Side-chain changes in a minibinder designed against a deazaflavin-dependent oxidoreductase

The target was an actinomycete deazaflavin-dependent oxidoreductase of the nitroreductase family, possibly a single domain of it. The site comprised its N-terminal segment and neighbouring loops, helices and strands, which a 75-residue minibinder faced mainly with helices 1 and 4.

Target sequence: MPANSAERNERIIASFRSHGGDVPLENFGKRLILLHHCGNVSGREYVTPLVALRDDEDTWFIAASAGGTERHPAWYLNLTARPRTTIETPDGVESVSVIDLDEPERSQAWAKFESPLHNVEHANFRSYQERTSRTIPVVALRRATEVPS

Starting binder and first lead: SRRARLLERYEELDERSEMLNYIIEKYEAGYTIAQIAQMVPKSAKPLLKSAADLEKAKRAFKAIEREMVEILKQL

In silico complex, binder last:
């Protein structure tokens, strides 16, 4: 098991990329995407594996649950500082728009994360919300089309 | 800028917080500090000095989490 999140993430990323998005490690299967985001100051590029829920062909949801802590994960701050990013999905690499959901869309998407169908041994989103008074942000990632001129 | 320094600090703290959470998980599972030291990268070993047992690890985690919350208030 990874000694830290960076080492664990490296193994998950390698598995994802080698097996068309299938990650048997910790029984993730094809539930993950690889989120690309950049440090706000450093410009350093990060790749973070996250559980993503597919809303439709063009939309993925990710949740800034941070294990139910009272603060946002750093990737959320990095991600929402920019209008677009890249994700890797089991179906390929996608350029996506970043939409930090407002109410009521946030709550509707969050309810999907709390569904028993999506709560697996490696992620328990219901318990995360129980641990915190923080409203957990949900970000919609929409497949980008042409950049407007 | 001040905002840039806060964000850079936040990223550093996020990594440390995730490592401490992992260390706490291992302590709660019954692993000793010697075993945990073999499970963490060399760069994380200084963190084990301040997290030498479960209660110290929890205090360090909470302190980092509080600092992160304070940074968010300033952003």

All structures were modelled, and all effects on binding were predicted from those models rather than measured.

1. The first mutant combined p.Ala29Lys and p.Leu72Glu. Ala29 in helix 1 had no stable contact, whereas Leu72 in helix 4 lay against target Arg71, His72 and Leu77. With these mutations, the binder was predicted to bind far less tightly. It could not be placed reliably, so no contacts explained the loss.

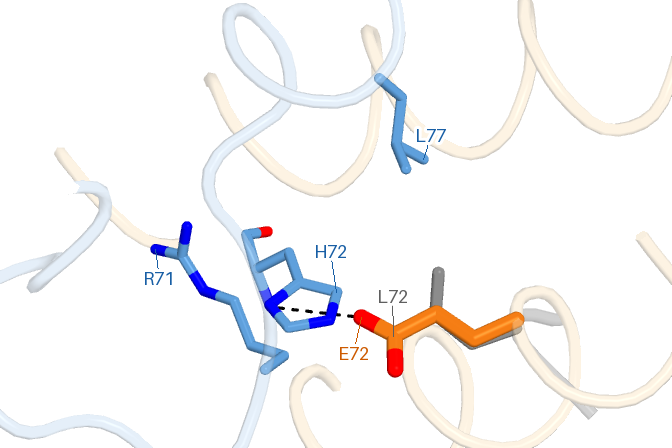
Binder mutation p.Leu72Glu, with the old side chain gray, the new one orange, and target Arg71, His72 and Leu77 blue. Throughout, dashed lines are the polar contacts of just the one model drawn; the description keeps to bonds found in a majority of the models.

2. Next, p.Leu72Glu was combined with p.Ser17Asn and p.Met19Leu. In helix 1, Ser17 had hydrogen-bonded to target Arg71, and Met19 had touched target Asn4. Predicted binding was stronger, and this mutant became the current lead. Asn17 both bonded to and rested against target Arg71, Glu72 hydrogen-bonded to the target His72 backbone, and Leu19 had no lasting contact. Polar partners may have suited this loop, although no mutation was isolated.

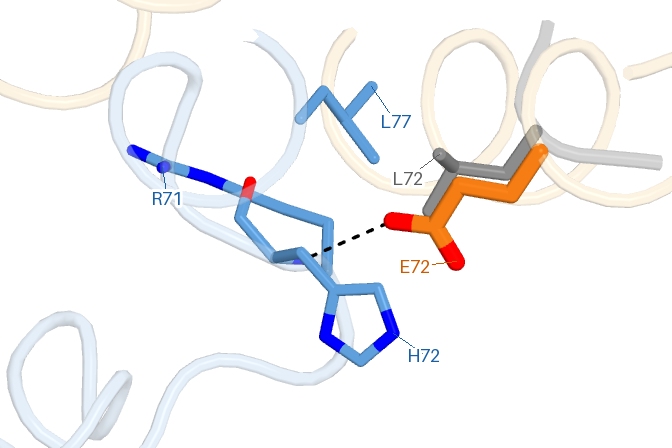
Binder mutation p.Leu72Glu beside target Arg71, His72 and Leu77.

3. Of the residues changed by p.Ala4Gly, p.Arg16Gln and p.Ile33Leu, only Ala4 had a steady partner, target Val41. Put simply, the mutations made the modelled binder stick more tightly, and they were retained. Gly4 only grazed target Val41, Gln16 reached target Pro2, and Leu33 in helix 2 stayed off the interface. The added N-terminal contact possibly helped.

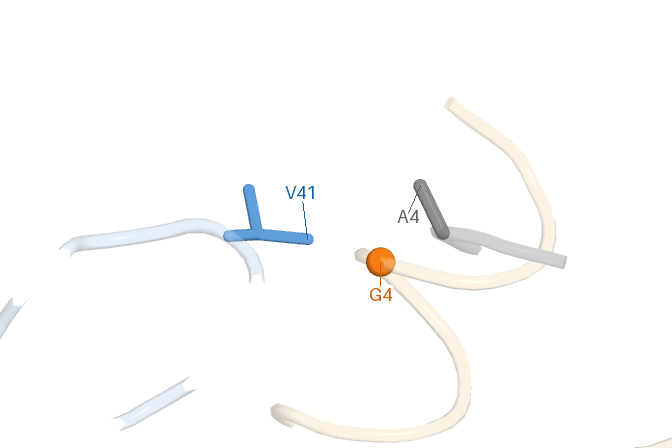
Binder mutation p.Ala4Gly near target Val41.

4. The mutations p.Ala29Lys and p.Glu70Ala altered residues in helices 1 and 4 that lacked stable contacts. This mutant was expected to bind more tightly than the current lead, and replaced it. Lys29 merely brushed target His122 and Ala70 found no partner, leaving the gain unexplained. Both mutations of mutant 1 were now present, suggesting that their effect depended on the surrounding sequence.

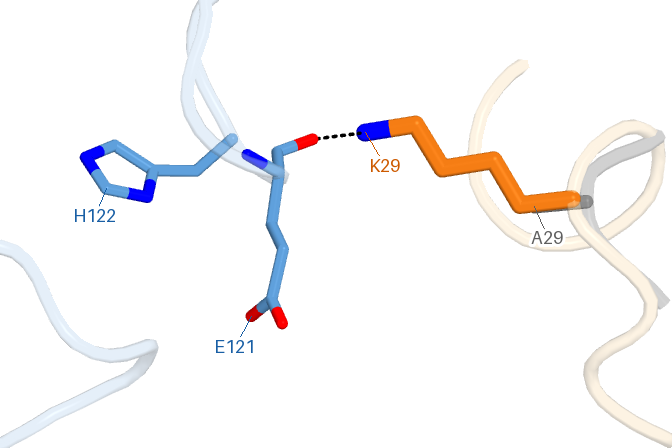
Binder mutation p.Ala29Lys near target Glu121 and His122.

5. In helix 1, p.Tyr10Thr, p.Glu18Asn and p.Tyr22Arg replaced residues that hydrogen-bonded to the target's His72 backbone, Ser5 and Glu26, respectively. Once they were introduced, the design became a far weaker binder in prediction. No dependable arrangement emerged, perhaps because two aromatic rings were lost and the side chain facing target Ser5 was shortened.

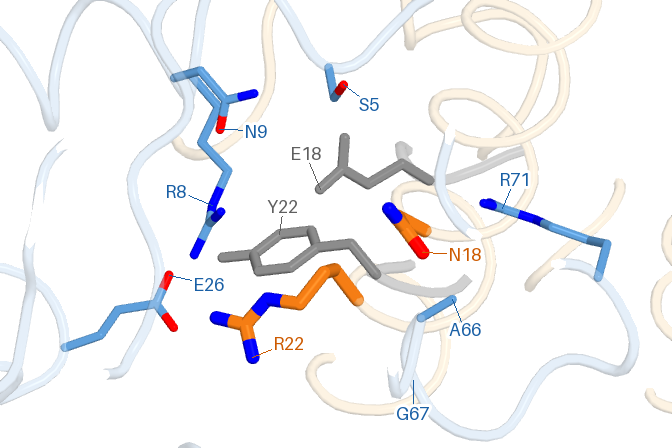
Binder mutations p.Glu18Asn and p.Tyr22Arg, overlaid on the earlier pose, with target Ser5, Arg8 and Glu26.

6. Another mutant carried p.Gly4Trp, p.Asp14Leu and p.Glu15Asn. Gly4 had skimmed target Val41, Asp14 had formed a salt bridge with target Arg71 and bonded to the target Ala74 backbone, and Glu15 had held target Asn4 and Ser5. By the model's reckoning, this was a much weaker binder than the current lead. Its position was uncertain. Leucine's side chain could supply neither of aspartate's polar interactions, one plausible cause.

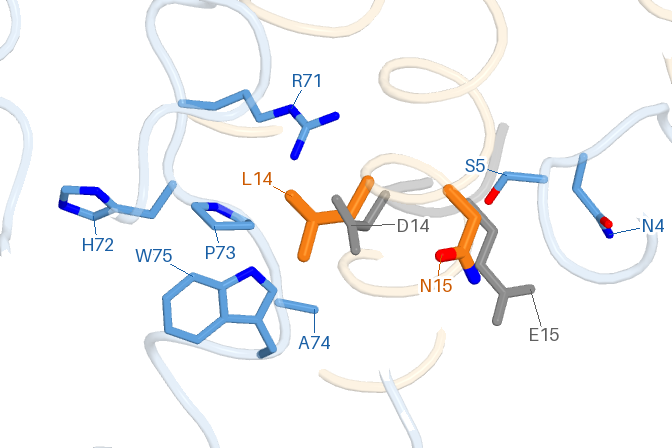
Binder mutations p.Glu15Asn and p.Asp14Leu, overlaid on the earlier pose, with target Asn4, Ser5, Arg71 and Ala74.

7. The pair p.Glu11Val and p.Glu28Gln changed Glu11, which hydrogen-bonded to target Tyr46 and Asn78, and Glu28, which scarcely reached target Arg131. With them, the modelled binder appeared to bind far less tightly. Val11 sat against target Tyr46 and Ala74, while Gln28 had no steady partner. Nonpolar packing was apparently a poor substitute for the hydrogen bonds.

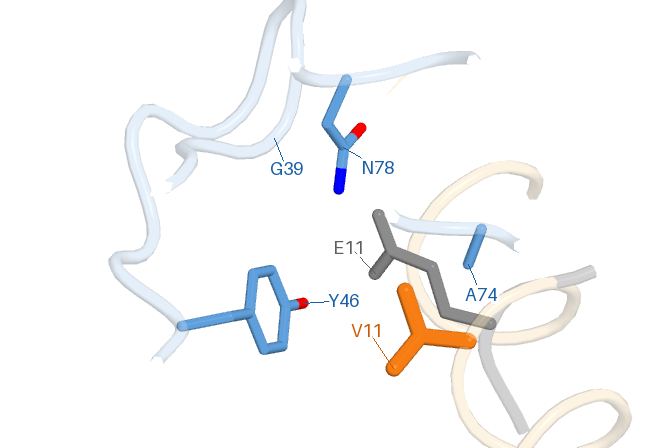
Binder mutation p.Glu11Val with target Tyr46, Ala74 and Asn78.

8. The mutations p.Leu7Met and p.Glu25Asp altered two glancing helix 1 contacts, Leu7 with target Asn40 and Val41, and Glu25 with target Tyr128 and Arg131. Computed binding was stronger, making this the current lead. Met7 settled against target Ala74 and Leu77, Asp25 formed a salt bridge with target Arg131, and binder Asn21 bonded to the target Gly67 backbone. Flexible methionine and a better-placed carboxylate may both have contributed.

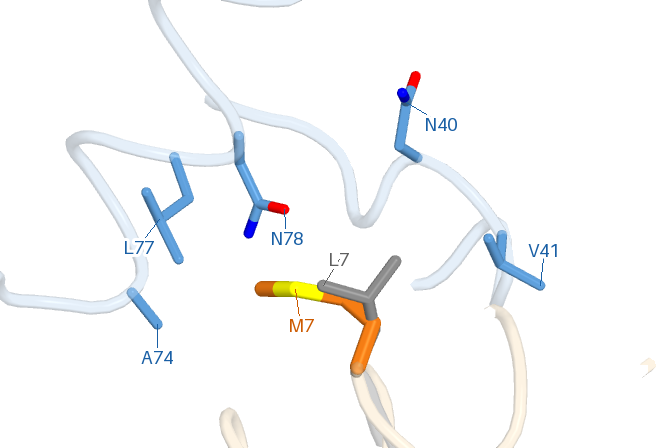
Binder mutation p.Leu7Met with target Asn40, Val41, Ala74 and Leu77.

9. The pair p.Asp14Glu and p.Ala44Phe lengthened the acid facing target Arg71 and enlarged a helix 3 residue that grazed target Ala3. Put simply, the binder was predicted to stick less tightly. Glu14 kept aspartate's interactions and Phe44 had no stable contact, but the binder shifted and its Glu15 released target Asn4 and Ser5. The extra methylene may have displaced helix 1.

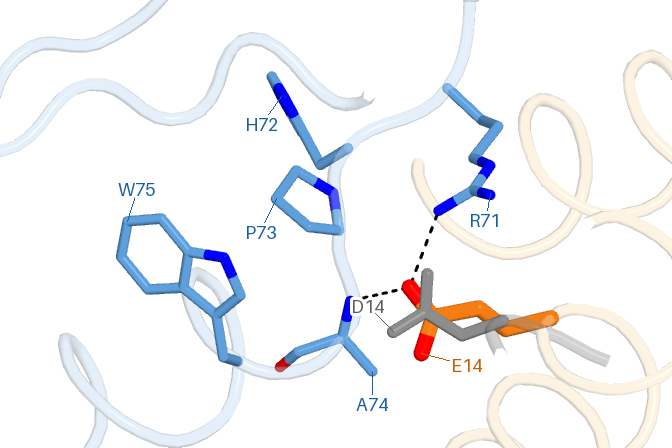
Binder mutation p.Asp14Glu with target Arg71, Pro73 and Ala74.

10. The mutations p.Glu18Ala and p.Leu75Ile replaced a hydrogen-bond partner of target Ser5 and the terminal leucine, which lightly touched target Leu77. This mutant was expected to bind much less tightly than the current lead. Ile75 behaved like leucine, but Ala18 lost contact and binder Glu15 let go of target Asn4 and Ser5. Glu18 therefore probably helped secure the target's N-terminal segment.

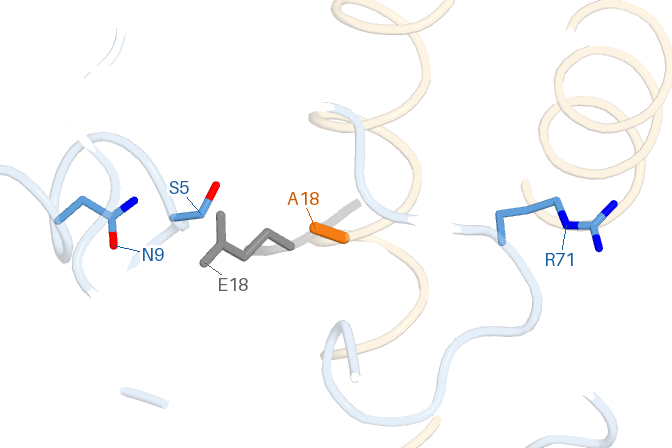
Binder mutation p.Glu18Ala with target Ser5, Asn9 and Arg71.

11. Next came p.Tyr10Gln, p.Glu15Ser and p.Phe61Ser. Tyr10 had engaged target His72, Ala74 and Leu77, Glu15 had held target Asn4 and Ser5, and Phe61 in helix 4 had covered target Thr69. Once mutated, the design became a far weaker predicted binder. It had no reliable placement, possibly owing to lost aromatic packing, though the three effects were inseparable.

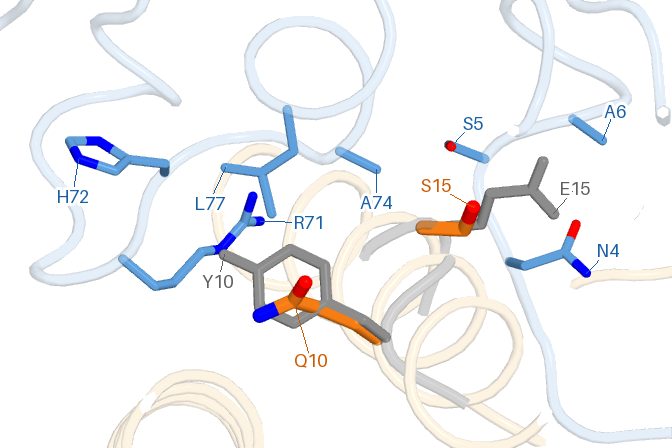
Binder mutations p.Glu15Ser and p.Tyr10Gln, overlaid on the earlier pose, with target Asn4, Ser5, His72 and Leu77.

12. The mutations p.Glu15Gln, p.Tyr31Glu and p.Ser43Gly altered Glu15 again, a loop tyrosine bonded to target Glu121, and a serine brushing target Ala3. By the model's reckoning, the mutant was a far weaker binder than the current lead. Gln15 only grazed target Tyr46, Glu31 and Gly43 had no stable partners, and packing against target Pro2 and Ser5 was lost. Position 15 may have needed its charge, and Glu31 may have repelled target Glu121.

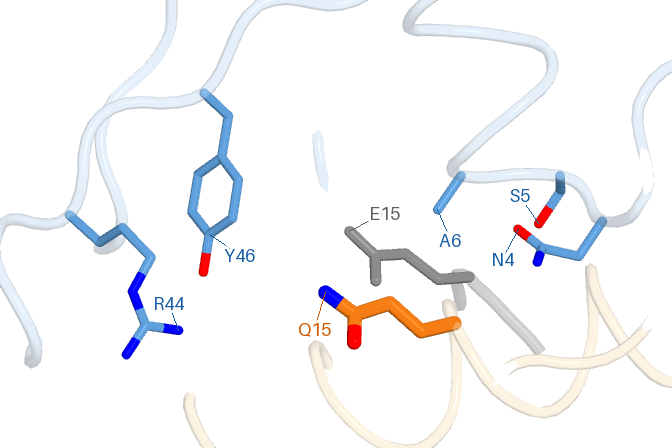
Binder mutation p.Glu15Gln with target Asn4, Ser5, Arg44 and Tyr46.

13. The set p.Glu15Lys, p.Asn17Asp and p.Leu19Phe changed Glu15 at target Asn4 and Ser5, Asn17 at target Arg71, and Leu19, by now lying along target Ala3 to Ser5. With it, the modelled binder appeared to bind less tightly. Asp17 gained a salt bridge to target Arg71, but Lys15 kept only part of the backbone bonding to target Ser5, which Phe19 no longer touched. The looser hold there may have outweighed the new ion pair.

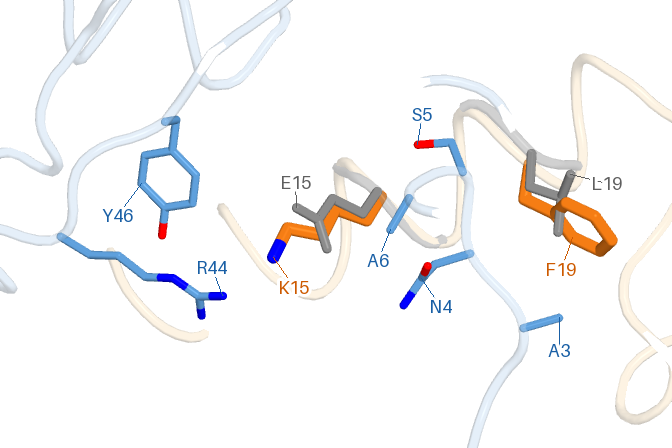
Binder mutations p.Glu15Lys and p.Leu19Phe with target Ala3, Asn4 and Ser5.

14. The mutations p.Tyr10Pro, p.Asn17Ile and p.Leu19Asp replaced partners of the target's His72, Arg71 and N-terminal segment, respectively. Predicted binding was far weaker. The binder moved, Pro10 touched only target Ala74, and Ile17 hardly reached target Thr69 and Arg71. Asp19 bonded to target Ser5, while binder Glu15 lost its backbone pairing there. Proline may have distorted helix 1, besides removing the tyrosine's hydrogen bond.

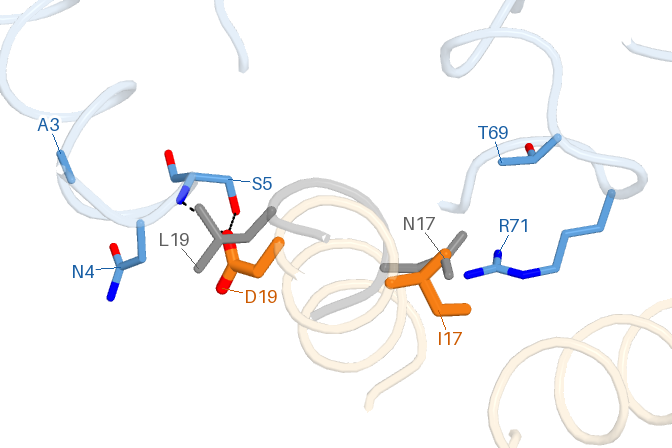
Binder mutations p.Leu19Asp and p.Asn17Ile with target Asn4, Ser5, Thr69 and Arg71.

15. Another mutant combined p.Met7Ile, p.Tyr22Glu and p.Asp25Tyr. Met7 had contacted target Ala74 and Leu77, Tyr22 had met target Arg8, Glu26 and His122, and Asp25 had paired with target Arg131. It was expected to bind far less tightly than the current lead. Ile7 turned to target Asn40, Glu22 bonded to target Ser5, and Tyr25 just skimmed target His122. Losing the original packing, the salt bridge and binder Glu15's contacts probably combined to weaken the interface.

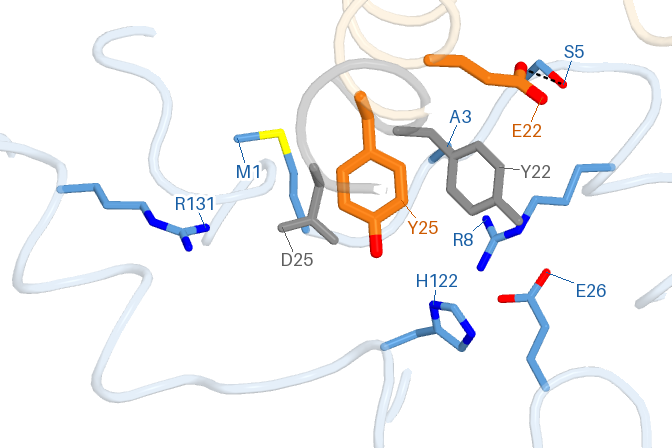
Binder mutations p.Tyr22Glu and p.Asp25Tyr with target Ser5, Arg8, Glu26, His122 and Arg131.

16. The pair p.Glu11Asp and p.Lys29Gly shortened the acid bonded to target Tyr46 and Asn78 and removed a lysine that now bonded to the target Glu121 backbone. Once they were introduced, the design became a weaker binder in the model. Asp11 preserved glutamate's contacts, whereas Gly29 made no steady one. The lost bond or glycine's low helix propensity could have been responsible, although a cost from the shorter acid was not excluded.

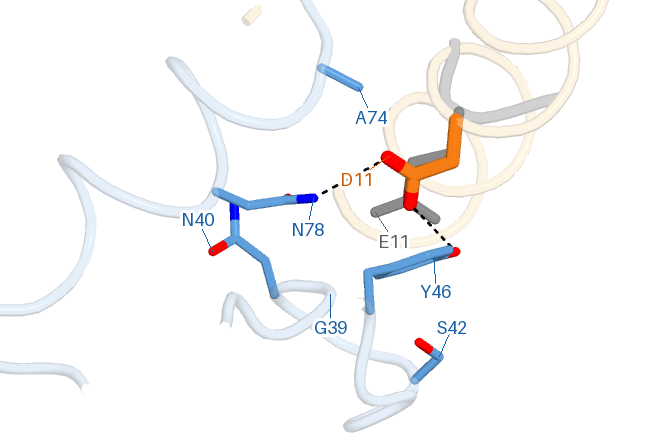
Binder mutation p.Glu11Asp with target Tyr46 and Asn78.

The best design overall was mutant 8, which also carried the mutations of mutants 2, 3 and 4. Its interface was modelled with confidence, and its predicted binding was far stronger than that of the starting binder.

Final sequence: SRRGRLMERYEELDEQNELLNYIIDKYEKGYTLAQIAQMVPKSAKPLLKSAADLEKAKRAFKAIEREMVAIEKQL

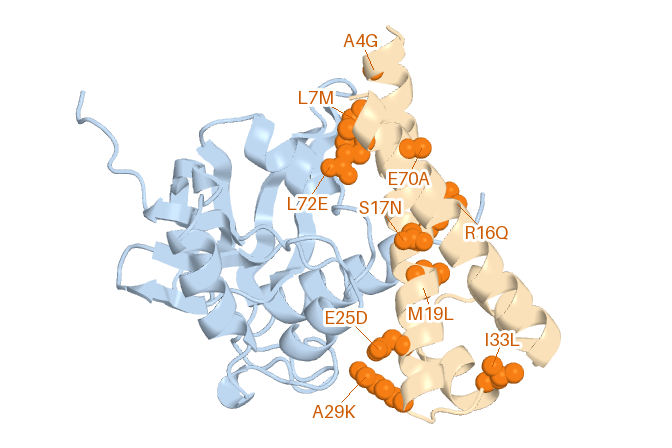
The final complex, with the target pale blue, the binder pale orange, and side chains differing from the start as orange spheres.

The predictions favored a largely polar helix 1, although every mutant carried several changes and individual roles remained inferences. Its central partners were binder Glu11 for target Tyr46 and Asn78, a short acid at position 14 and polar Asn17 for target Arg71, and Glu15, Glu18 and aliphatic Leu19 for the target's N-terminal segment. Flexible Met7 and aromatic Tyr10 covered target Ala74 and Leu77. Further along, the models favored Tyr22 against target Arg8 and Glu26, Asp25 opposite target Arg131, and hydrogen-bond donors at binder positions 29 and 31 for target Glu121. In helix 4, Phe61, Glu65 and Glu72 lined the target loop from Thr69 to His72.

The predictions disfavored mutants that removed the interface tyrosines, put proline in helix 1, or exchanged its central acids for nonpolar residues. The most recurrent sign of weaker predicted binding was the loss of binder Glu15's hold on target Asn4 and Ser5, even when the mutations lay elsewhere.